# Mutations at the interface between an antibody Fv and a nuclear receptor domain

The target is a nuclear receptor domain-containing protein from bony vertebrates (Euteleostomi), and the sequence used may represent a single domain. The binding site combines an acidic N-terminal stretch, a short strand region and a helix with its neighbouring loops.

Target sequence: EDLDELCPVCGDKVSGYHYGLLTCESCKGFFKRTVQNNKRYTCIENQNCQIDKTQRKRCPYCRFQKCLSVGMKLEVQCQCSSS

Starting Fv: VH: EVQLQESGPGLAKPSQTLSLTCSVTGSSITRRQWNWIRKFPGNKLEYMGYINYDGSTSYNPSLKSQISITRDTSKNHYYLQLNSVTTEDTATYYCARGRGSSNALSVWGTGTTVTVSS VL: DIVLTQSPASLPVSLGQRATISCRASKSSSGTSYIVVHWYQQKPGQPPKPLIYLDSNLASGVPARFSGSGSGTDFTLNIHPVEEEDAATYYCQHVNSDPRTFGGGTKLEIK

Here is the predicted structure of the unmutated complex.
Amino acid sequence: EDLDELCPVCGDKVSGYHYGLLTCESCKGFFKRTVQNNKRYTCIENQNCQIDKTQRKRCPYCRFQKCLSVGMKLEVQCQCSSS
Amino acid sequence: EVQLQESGPGLAKPSQTLSLTCSVTGSSITRRQWNWIRKFPGNKLEYMGYINYDGSTSYNPSLKSQISITRDTSKNHYYLQLNSVTTEDTATYYCARGRGSSNALSVWGTGTTVTVSS
Amino acid sequence: DIVLTQSPASLPVSLGQRATISCRASKSSSGTSYIVVHWYQQKPGQPPKPLIYLDSNLASGVPARFSGSGSGTDFTLNIHPVEEEDAATYYCQHVNSDPRTFGGGTKLEIK
Repeated sequence: EDLDELCPVCGDKVSGYHYGLLTCESCKGFFKRTVQNNKRYTCIENQNCQIDKTQRKRCPYCRFQKCLSVGMKLEVQCQCSSS
Repeated sequence: EVQLQESGPGLAKPSQTLSLTCSVTGSSITRRQWNWIRKFPGNKLEYMGYINYDGSTSYNPSLKSQISITRDTSKNHYYLQLNSVTTEDTATYYCARGRGSSNALSVWGTGTTVTVSS
Repeated sequence: DIVLTQSPASLPVSLGQRATISCRASKSSSGTSYIVVHWYQQKPGQPPKPLIYLDSNLASGVPARFSGSGSGTDFTLNIHPVEEEDAATYYCQHVNSDPRTFGGGTKLEIK
């Protein structure tokens, strides 16, 4: 059921609940690295880049903004406690 | 087919605690996000809070001193408790399931109307 | 709090015409520069029904005459052509931050 959903950031297939919602593994790792390493990005376009599976690495600024806009949160909740 | 159904009193008195139940069939409440929303007279919607697939909760800050959302996974029910109600809490209360990838409210219960009056 | 301002509050439209409903997000105290919205339709005596999620994706069973667009803080729901069953109140919602909020609603009426 839930595995039929697509990542709300980039449209790749979801791998599980990450940071509060179903996302793909790539966006999980991207969000983790961005927050844990306090990375800051700049968009060289108009801050509304289309983020999809094939181009998600092109603009990390817009990718991170989209992670936030769909509701990804760093607040730690162990995903493993659910069956 | 996923179905959600609210139940609770139709009438409450000011200062009482309001308790509502959402009965869920066709989907396990250990998956996805499970929400409470209310609609006031005048047709304004207010998001109240959720209980997540792992039992964690989040509440609208304006309600944080009054609200509690809990669940019983063996019955596949989740609950709303709202303490110290006033006439301002008169509303139709809805439970709703979130989409896994967006938490958009994809399946709603039919709603239960609660009137708070002396 | 992010405030979603919908306009117009009431929208009379003739059958077969285009209805355009706007949802504009305020800047939050946290400084959010863009959000995504979800749209719901509610008829009297019924719960809200999902229409569009993540700005532009149609929910299951929603006819193609509904479409969503927008980005950043300005969003639009379009209905074209308007049919009789579309008379309802339409709400936008965000889940970007807490509290999650709804727009004030737009009542679509058939002239």

Residues are numbered sequentially along each chain, without an antibody numbering scheme. None of these binders has been made or assayed, so all structures and effects on binding are predictions.

In the starting model, heavy-chain R31, R32 and R97 form salt bridges with the patch made by target E1, D2 and E5. Heavy-chain Y53 rests against target Y17, while heavy-chain G100 and S101 in CDR-H3 hydrogen-bond to target E5. The light chain covers target P8, Q65, S69, V70 and K73. Each step mutates the baseline, meaning the best design so far, and is compared with it.

## CDR-H3 and the surface around target L21

Step 1 introduces heavy-chain N52D+N103R. N52, in CDR-H2, has no stable contact with the target, and N103, in CDR-H3, only grazes target G20 and L21. The pair is predicted to impair binding and is dropped. The variant has no reliable bound position, so its contacts cannot explain the loss. A long, charged arginine may fit poorly beside target L21, although the new aspartate could also contribute.

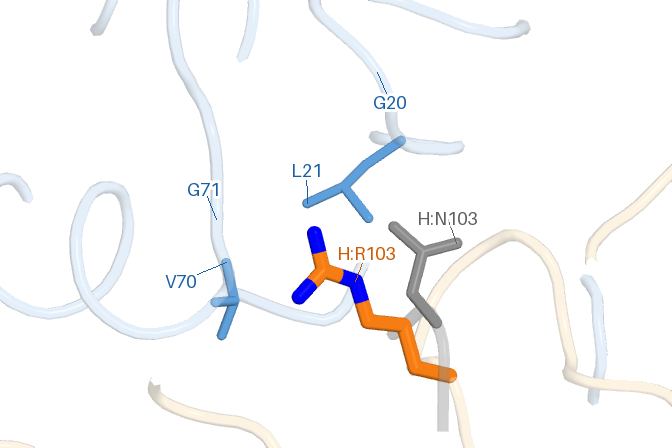
Heavy-chain N103R near target G20, L21, V70 and G71, with the old side chain in gray, the new one in orange and target residues in blue. Dashes in these pictures mark polar contacts in a single prediction; a bond that most other predictions lack is treated as absent in the text.

Step 2 combines heavy-chain N103H + light-chain L54K. N103 lies at the edge of target G20 and L21, and L54, in CDR-L2, packs against target P8. This variant is predicted to bind much more weakly, and the baseline stands. No dependable complex emerges. Lysine plausibly spoils a nonpolar contact with the proline ring, but its effect cannot be separated from that of the histidine.

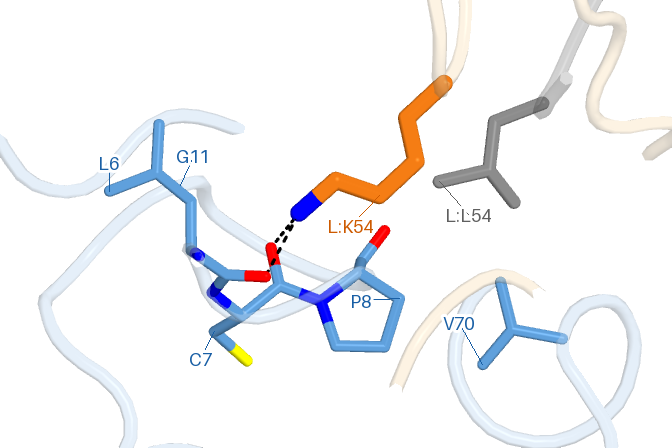
Light-chain L54K with target L6, C7, P8 and V70.

In step 3, heavy-chain S101G+N103Y alters CDR-H3 twice. S101 hydrogen-bonds to target E5 through both backbone and side chain and lies against target P8, whereas N103 makes only glancing contact. Binding is predicted to weaken, so neither mutation is kept. The new arrangement is uncertain. Glycine removes the serine hydroxyl and loosens the loop, while tyrosine adds bulk, and either could unsettle the fit.

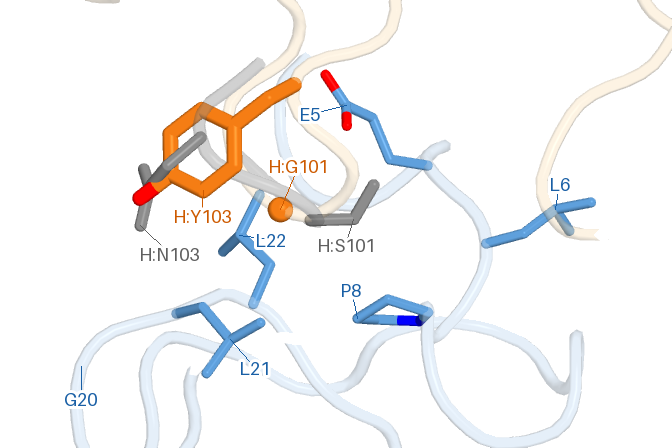
Heavy-chain S101G+N103Y among target E5, P8, G20, L21 and L22.

## Charged contacts of CDR-H1 and CDR-L3

Step 4 makes heavy-chain R32G+S56D. R32, in CDR-H1, forms salt bridges with target E1, D2 and E5, and its backbone bonds to target Y17. S56, in CDR-H2, has no lasting contact. The mutations are predicted to impair binding severely and are discarded. Although the variant cannot be placed reliably, removing a positive charge and adding a negative one probably makes the Fv a poorer match for the acidic patch.

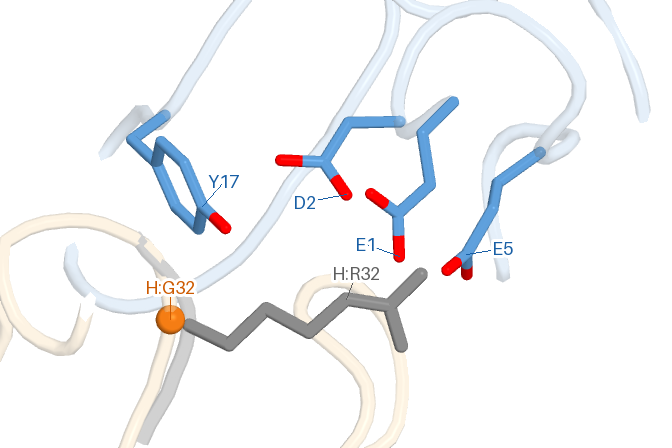
Heavy-chain R32G, overlaid on the earlier design's pose, with target E1, D2, E5 and Y17.

Step 5 pairs heavy-chain S27A + light-chain D98Q. S27, in CDR-H1, brushes target E1, and D98, in CDR-L3, forms a salt bridge with target K73. The resulting Fv is predicted to bind more weakly and is set aside. Neither new residue holds a steady contact, and heavy-chain R32 loses its bridge to target E1. Loss of charge pairing with target K73 is a likely cause, though the alanine may share responsibility.

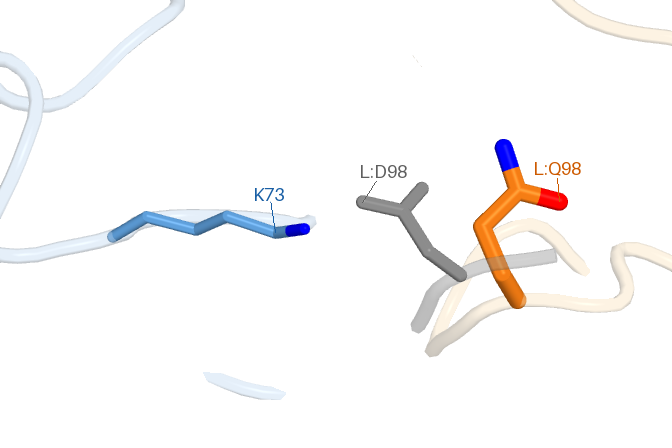
Light-chain D98Q beside target K73.

## CDR-L1 and the target helix

Step 6 introduces light-chain G31Y+Y34H in CDR-L1. G31 has no persistent contact, while Y34 lies against target Q65. The pair is predicted to improve binding, and both mutations enter the baseline.

Light-chain Y31 now packs against target L68 and makes a backbone hydrogen bond to target Q65, while light-chain H34 bonds to the backbone of target Q47. The Fv also shifts, bringing heavy-chain N103 against target L21 and breaking the bridge between heavy-chain R32 and target E1. An aromatic ring covering a leucine, together with the new polar contacts, could account for the gain, but neither mutation can be credited alone.

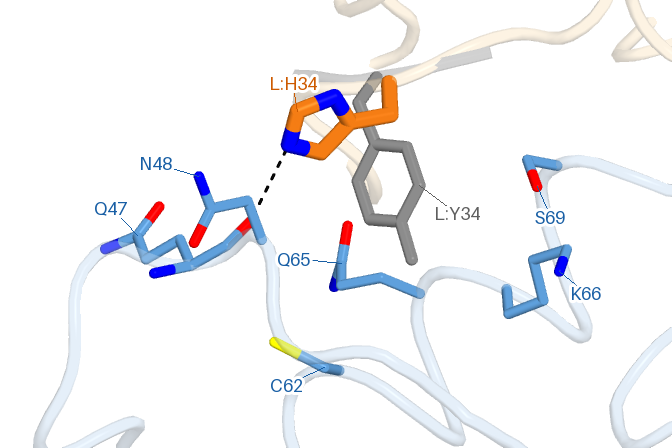
Light-chain Y34H with target Q47, N48, Q65, K66 and S69.

## CDR-H3 and the surrounding loops

Step 7 applies heavy-chain D54E+N103R to this baseline. D54, in CDR-H2, makes no steady contact, while N103 now hydrogen-bonds to the backbone of target G20 as well as resting on target L21. Much weaker binding is predicted, and the pair is rejected. No trustworthy pose is available, but arginine seems too long to reproduce the close backbone contact of asparagine.

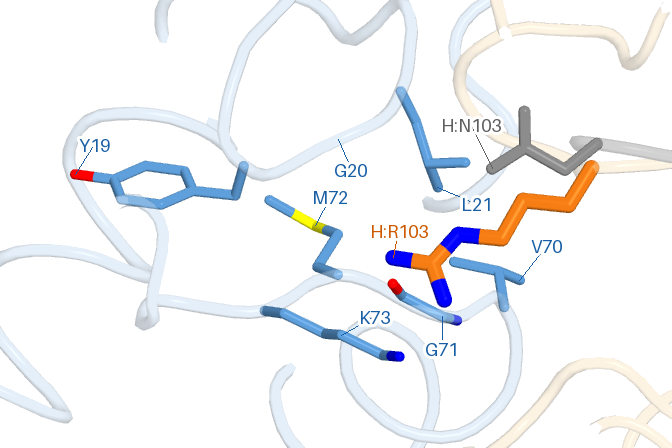
Heavy-chain N103R, superimposed on the earlier design's pose, near target Y19, G20, L21, V70 and K73.

Heavy-chain S27A+N103F follows in step 8. S27 has no regular partner in this baseline, and N103 engages target G20 and L21. The combination is predicted to impair binding greatly, leaving the baseline unchanged. Its bound geometry is unresolved. Phenylalanine might seem a good neighbour for leucine, but its side chain is bulky and cannot hydrogen-bond to the target backbone, which may outweigh any nonpolar gain.

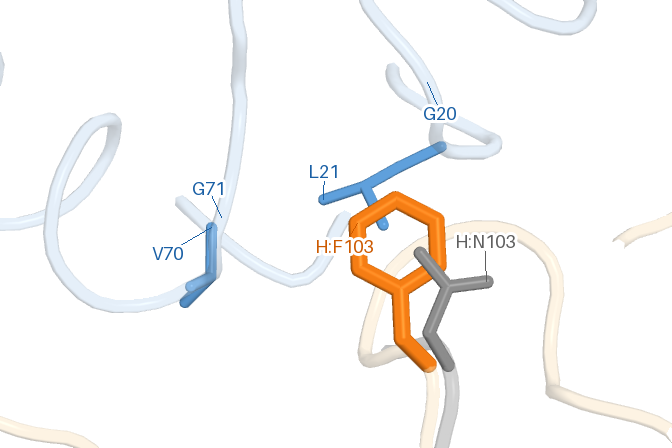
Heavy-chain N103F, laid onto the earlier design's pose, with target G20, L21, V70 and G71.

Step 9 joins heavy-chain S101M + light-chain T32Q. S101 bonds to target E5 and packs against target P8, and T32, in CDR-L1, hydrogen-bonds to target Q65. The variant is predicted to bind far more weakly and is not retained. It has no well-defined placement. Both mutations replace a short hydroxyl-bearing side chain with a longer one, so either could disrupt a closely spaced hydrogen bond.

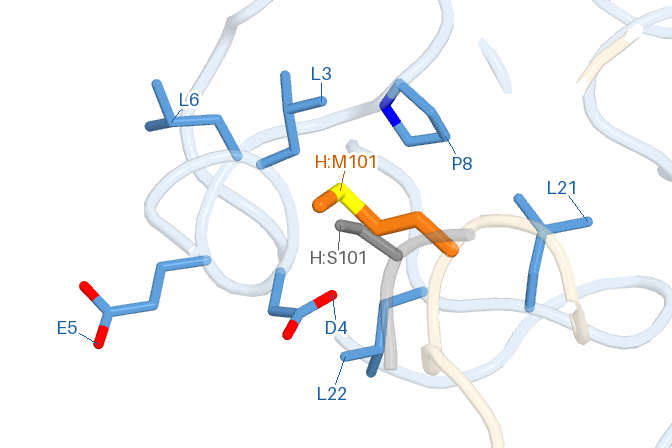
Heavy-chain S101M surrounded by target E5, L6, P8, L21 and L22.

## CDR-H2, CDR-L3 and the end of the target helix

Step 10 combines heavy-chain D54E + light-chain N96S. D54 lacks a stable contact. N96, in CDR-L3, bonds to target S69 in the starting model but only skims target L68 and S69 in the current baseline. This Fv is predicted to bind more tightly and becomes the baseline.

Light-chain S96 packs against target S69 and hydrogen-bonds to its backbone, whereas heavy-chain E54 just reaches target V76. Elsewhere, heavy-chain R99 gains a salt bridge with target E5, heavy-chain S101 bonds to the backbone of target L6, and light-chain V36 settles against target V70. Heavy-chain N103 loses its packing against target L21. The smaller serine may let the Fv sit closer to the helix, although its effect is not isolated. Because D54E is tolerated here, N103R is the likelier cause of the loss in step 7.

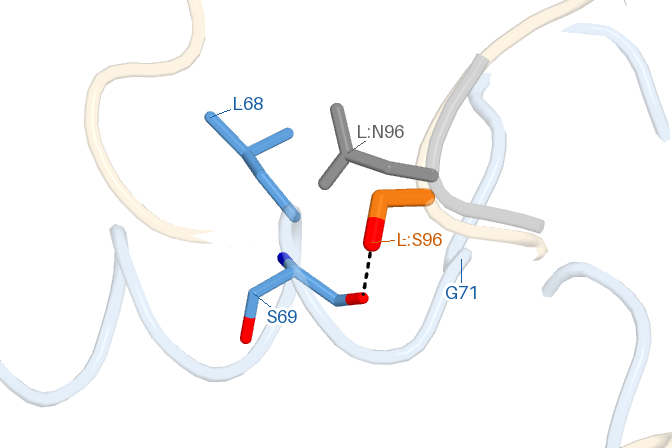
Light-chain N96S next to target L68, S69 and G71.

## The backbone of target G20

Step 11 repeats heavy-chain N52D+N103R on the updated baseline. N52 now lightly touches target V76, and N103 retains its hydrogen bond to the backbone of target G20. Here the pair is predicted to impair binding sharply, and it is dropped. The model offers no reliable contacts. The penalty may exceed that of step 1 because N103 now has a hydrogen bond to lose.

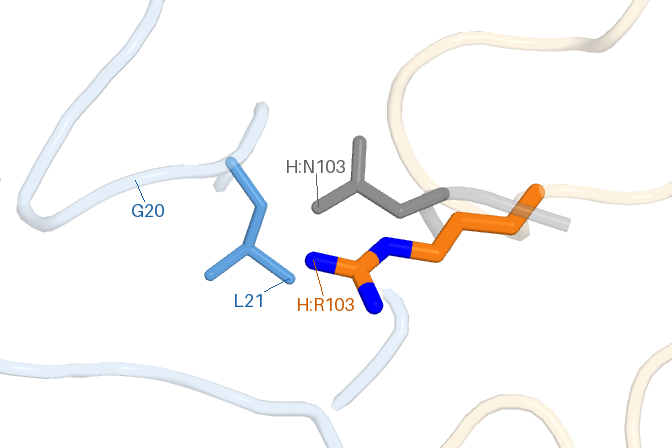
Heavy-chain N103R beside target G20 and L21.

In step 12, heavy-chain N103R + light-chain I35L replaces the same asparagine along with a CDR-L1 residue that has marginal contact with target S69. Predicted binding is far weaker, so the baseline holds. The complex is poorly defined. Since isoleucine and leucine are similar in size and polarity, suspicion falls mainly on the arginine.

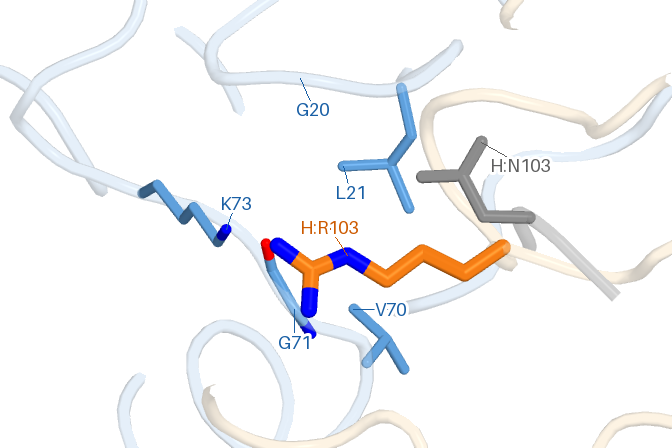
Heavy-chain N103R, placed on the earlier design's pose, with target G20, L21, V70, G71 and K73.

Step 13 changes adjacent CDR-H3 residues through heavy-chain N103R+A104L. N103 bonds to target G20, while A104 has no consistent target contact. The design is predicted to bind much more weakly and is discarded. No credible bound position results. Enlarging both side chains could crowd the interface or reshape the loop.

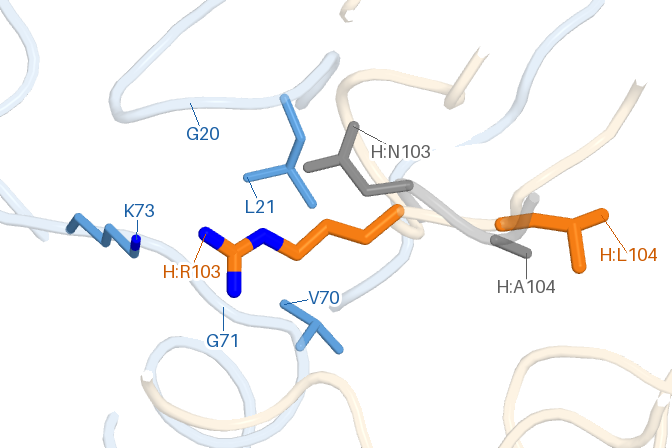
Heavy-chain N103R+A104L, overlaid on the earlier design's pose, near target G20, L21, V70, G71 and K73.

## The acidic N-terminal stretch

Step 14 makes heavy-chain R32A+N103R. R32 packs against target D2, forms salt bridges with target D2 and E5, and bonds through its backbone to target Y17. N103 holds the backbone of target G20. These mutations are predicted to impair binding heavily and are not carried forward. The new contacts cannot be read with confidence, but the loss may reflect the removal of polar anchors from both CDR-H1 and CDR-H3.

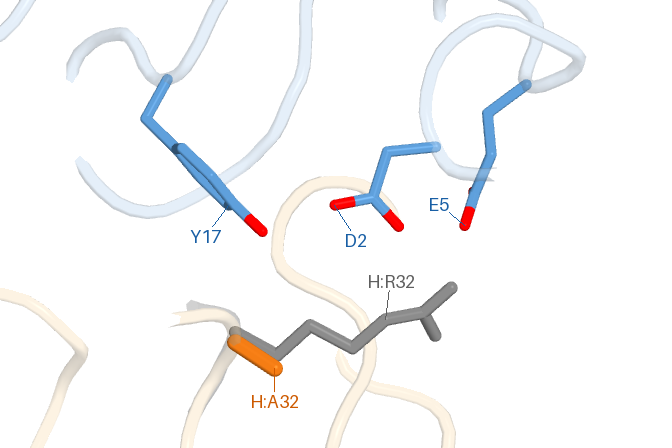
Heavy-chain R32A, superimposed on the earlier design's pose, with target D2, E5 and Y17.

Step 15 pairs heavy-chain R32V + light-chain S33N. R32 engages target D2, E5 and Y17 as before, and S33, in CDR-L1, grazes target Q65. The variant is predicted to bind more weakly, and the baseline is kept.

Heavy-chain V32 preserves the backbone bond to target Y17 and packs against that residue, but it cannot form salt bridges. Heavy-chain R31 also loses its bridge to target D2, which pairs with heavy-chain R97 instead. Light-chain N33 hydrogen-bonds to target Q47 and Q65, and light-chain T32 gains contacts with the backbone of target Q65 and with target S69. These additions apparently do not make up for the lost charge pairing in CDR-H1.

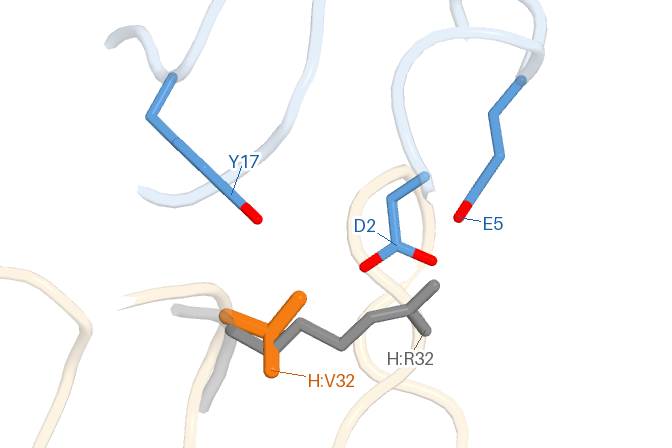
Heavy-chain R32V with target D2, E5 and Y17.

Step 16 introduces heavy-chain E54S+S101Y. E54 has only slight contact with target V76, whereas S101 lies against target E5 and hydrogen-bonds to it and to the backbone of target L6. The pair is predicted to impair binding severely and is rejected. The variant has no dependable pose. Tyrosine keeps a hydroxyl but carries it at the end of a large ring, probably too far out to replace the bonds made by serine.

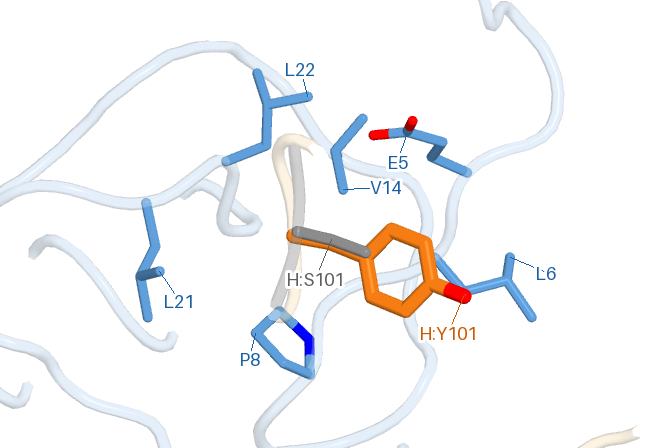
Heavy-chain S101Y among target E5, L6, P8, V14, L21 and L22.

## The interface as a whole

The best design is the baseline from step 10, which carries heavy-chain D54E and light-chain G31Y+Y34H+N96S. It is predicted to bind much more tightly than the starting Fv, although confidence in its modelled interface is only moderate.

Final Fv: VH: EVQLQESGPGLAKPSQTLSLTCSVTGSSITRRQWNWIRKFPGNKLEYMGYINYEGSTSYNPSLKSQISITRDTSKNHYYLQLNSVTTEDTATYYCARGRGSSNALSVWGTGTTVTVSS VL: DIVLTQSPASLPVSLGQRATISCRASKSSSYTSHIVVHWYQQKPGQPPKPLIYLDSNLASGVPARFSGSGSGTDFTLNIHPVEEEDAATYYCQHVSSDPRTFGGGTKLEIK

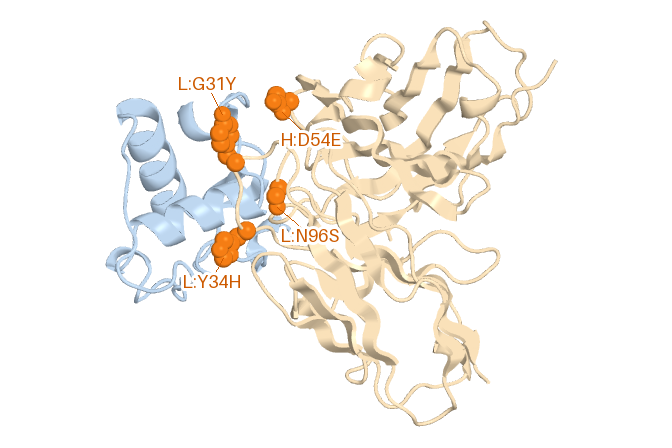
The final complex, with the target in pale blue, the Fv in pale orange and side chains that differ from the start as orange spheres.

The predictions favor positive charge facing target D2 and E5, supplied by heavy-chain R31, R32 and R99, with aromatic heavy-chain Y53 against target Y17. In CDR-H3 they favor compact residues that can hydrogen-bond to the target backbone: heavy-chain G100 with target L22, heavy-chain S101 with target L6, and heavy-chain N103 with target G20.

On the other side of the interface, the preferred pattern is nonpolar light-chain V36 and L54 against target V70 and P8, respectively, a small polar residue at light-chain position 96 beside target S69, and acidic light-chain D98 opposite target K73. Light-chain Y31 and H34 are favored as a pair, although their contacts from step 6 are not among the main ones in the final model.

The predictions argue against removing the charge of heavy-chain R32 or light-chain D98, placing lysine against target P8, replacing heavy-chain S101 with glycine or a large residue, and putting arginine or an aromatic ring at heavy-chain position 103. Every step changes two residues, so these individual preferences remain inferences, best supported at heavy-chain positions 32, 101 and 103, where different pairings agree.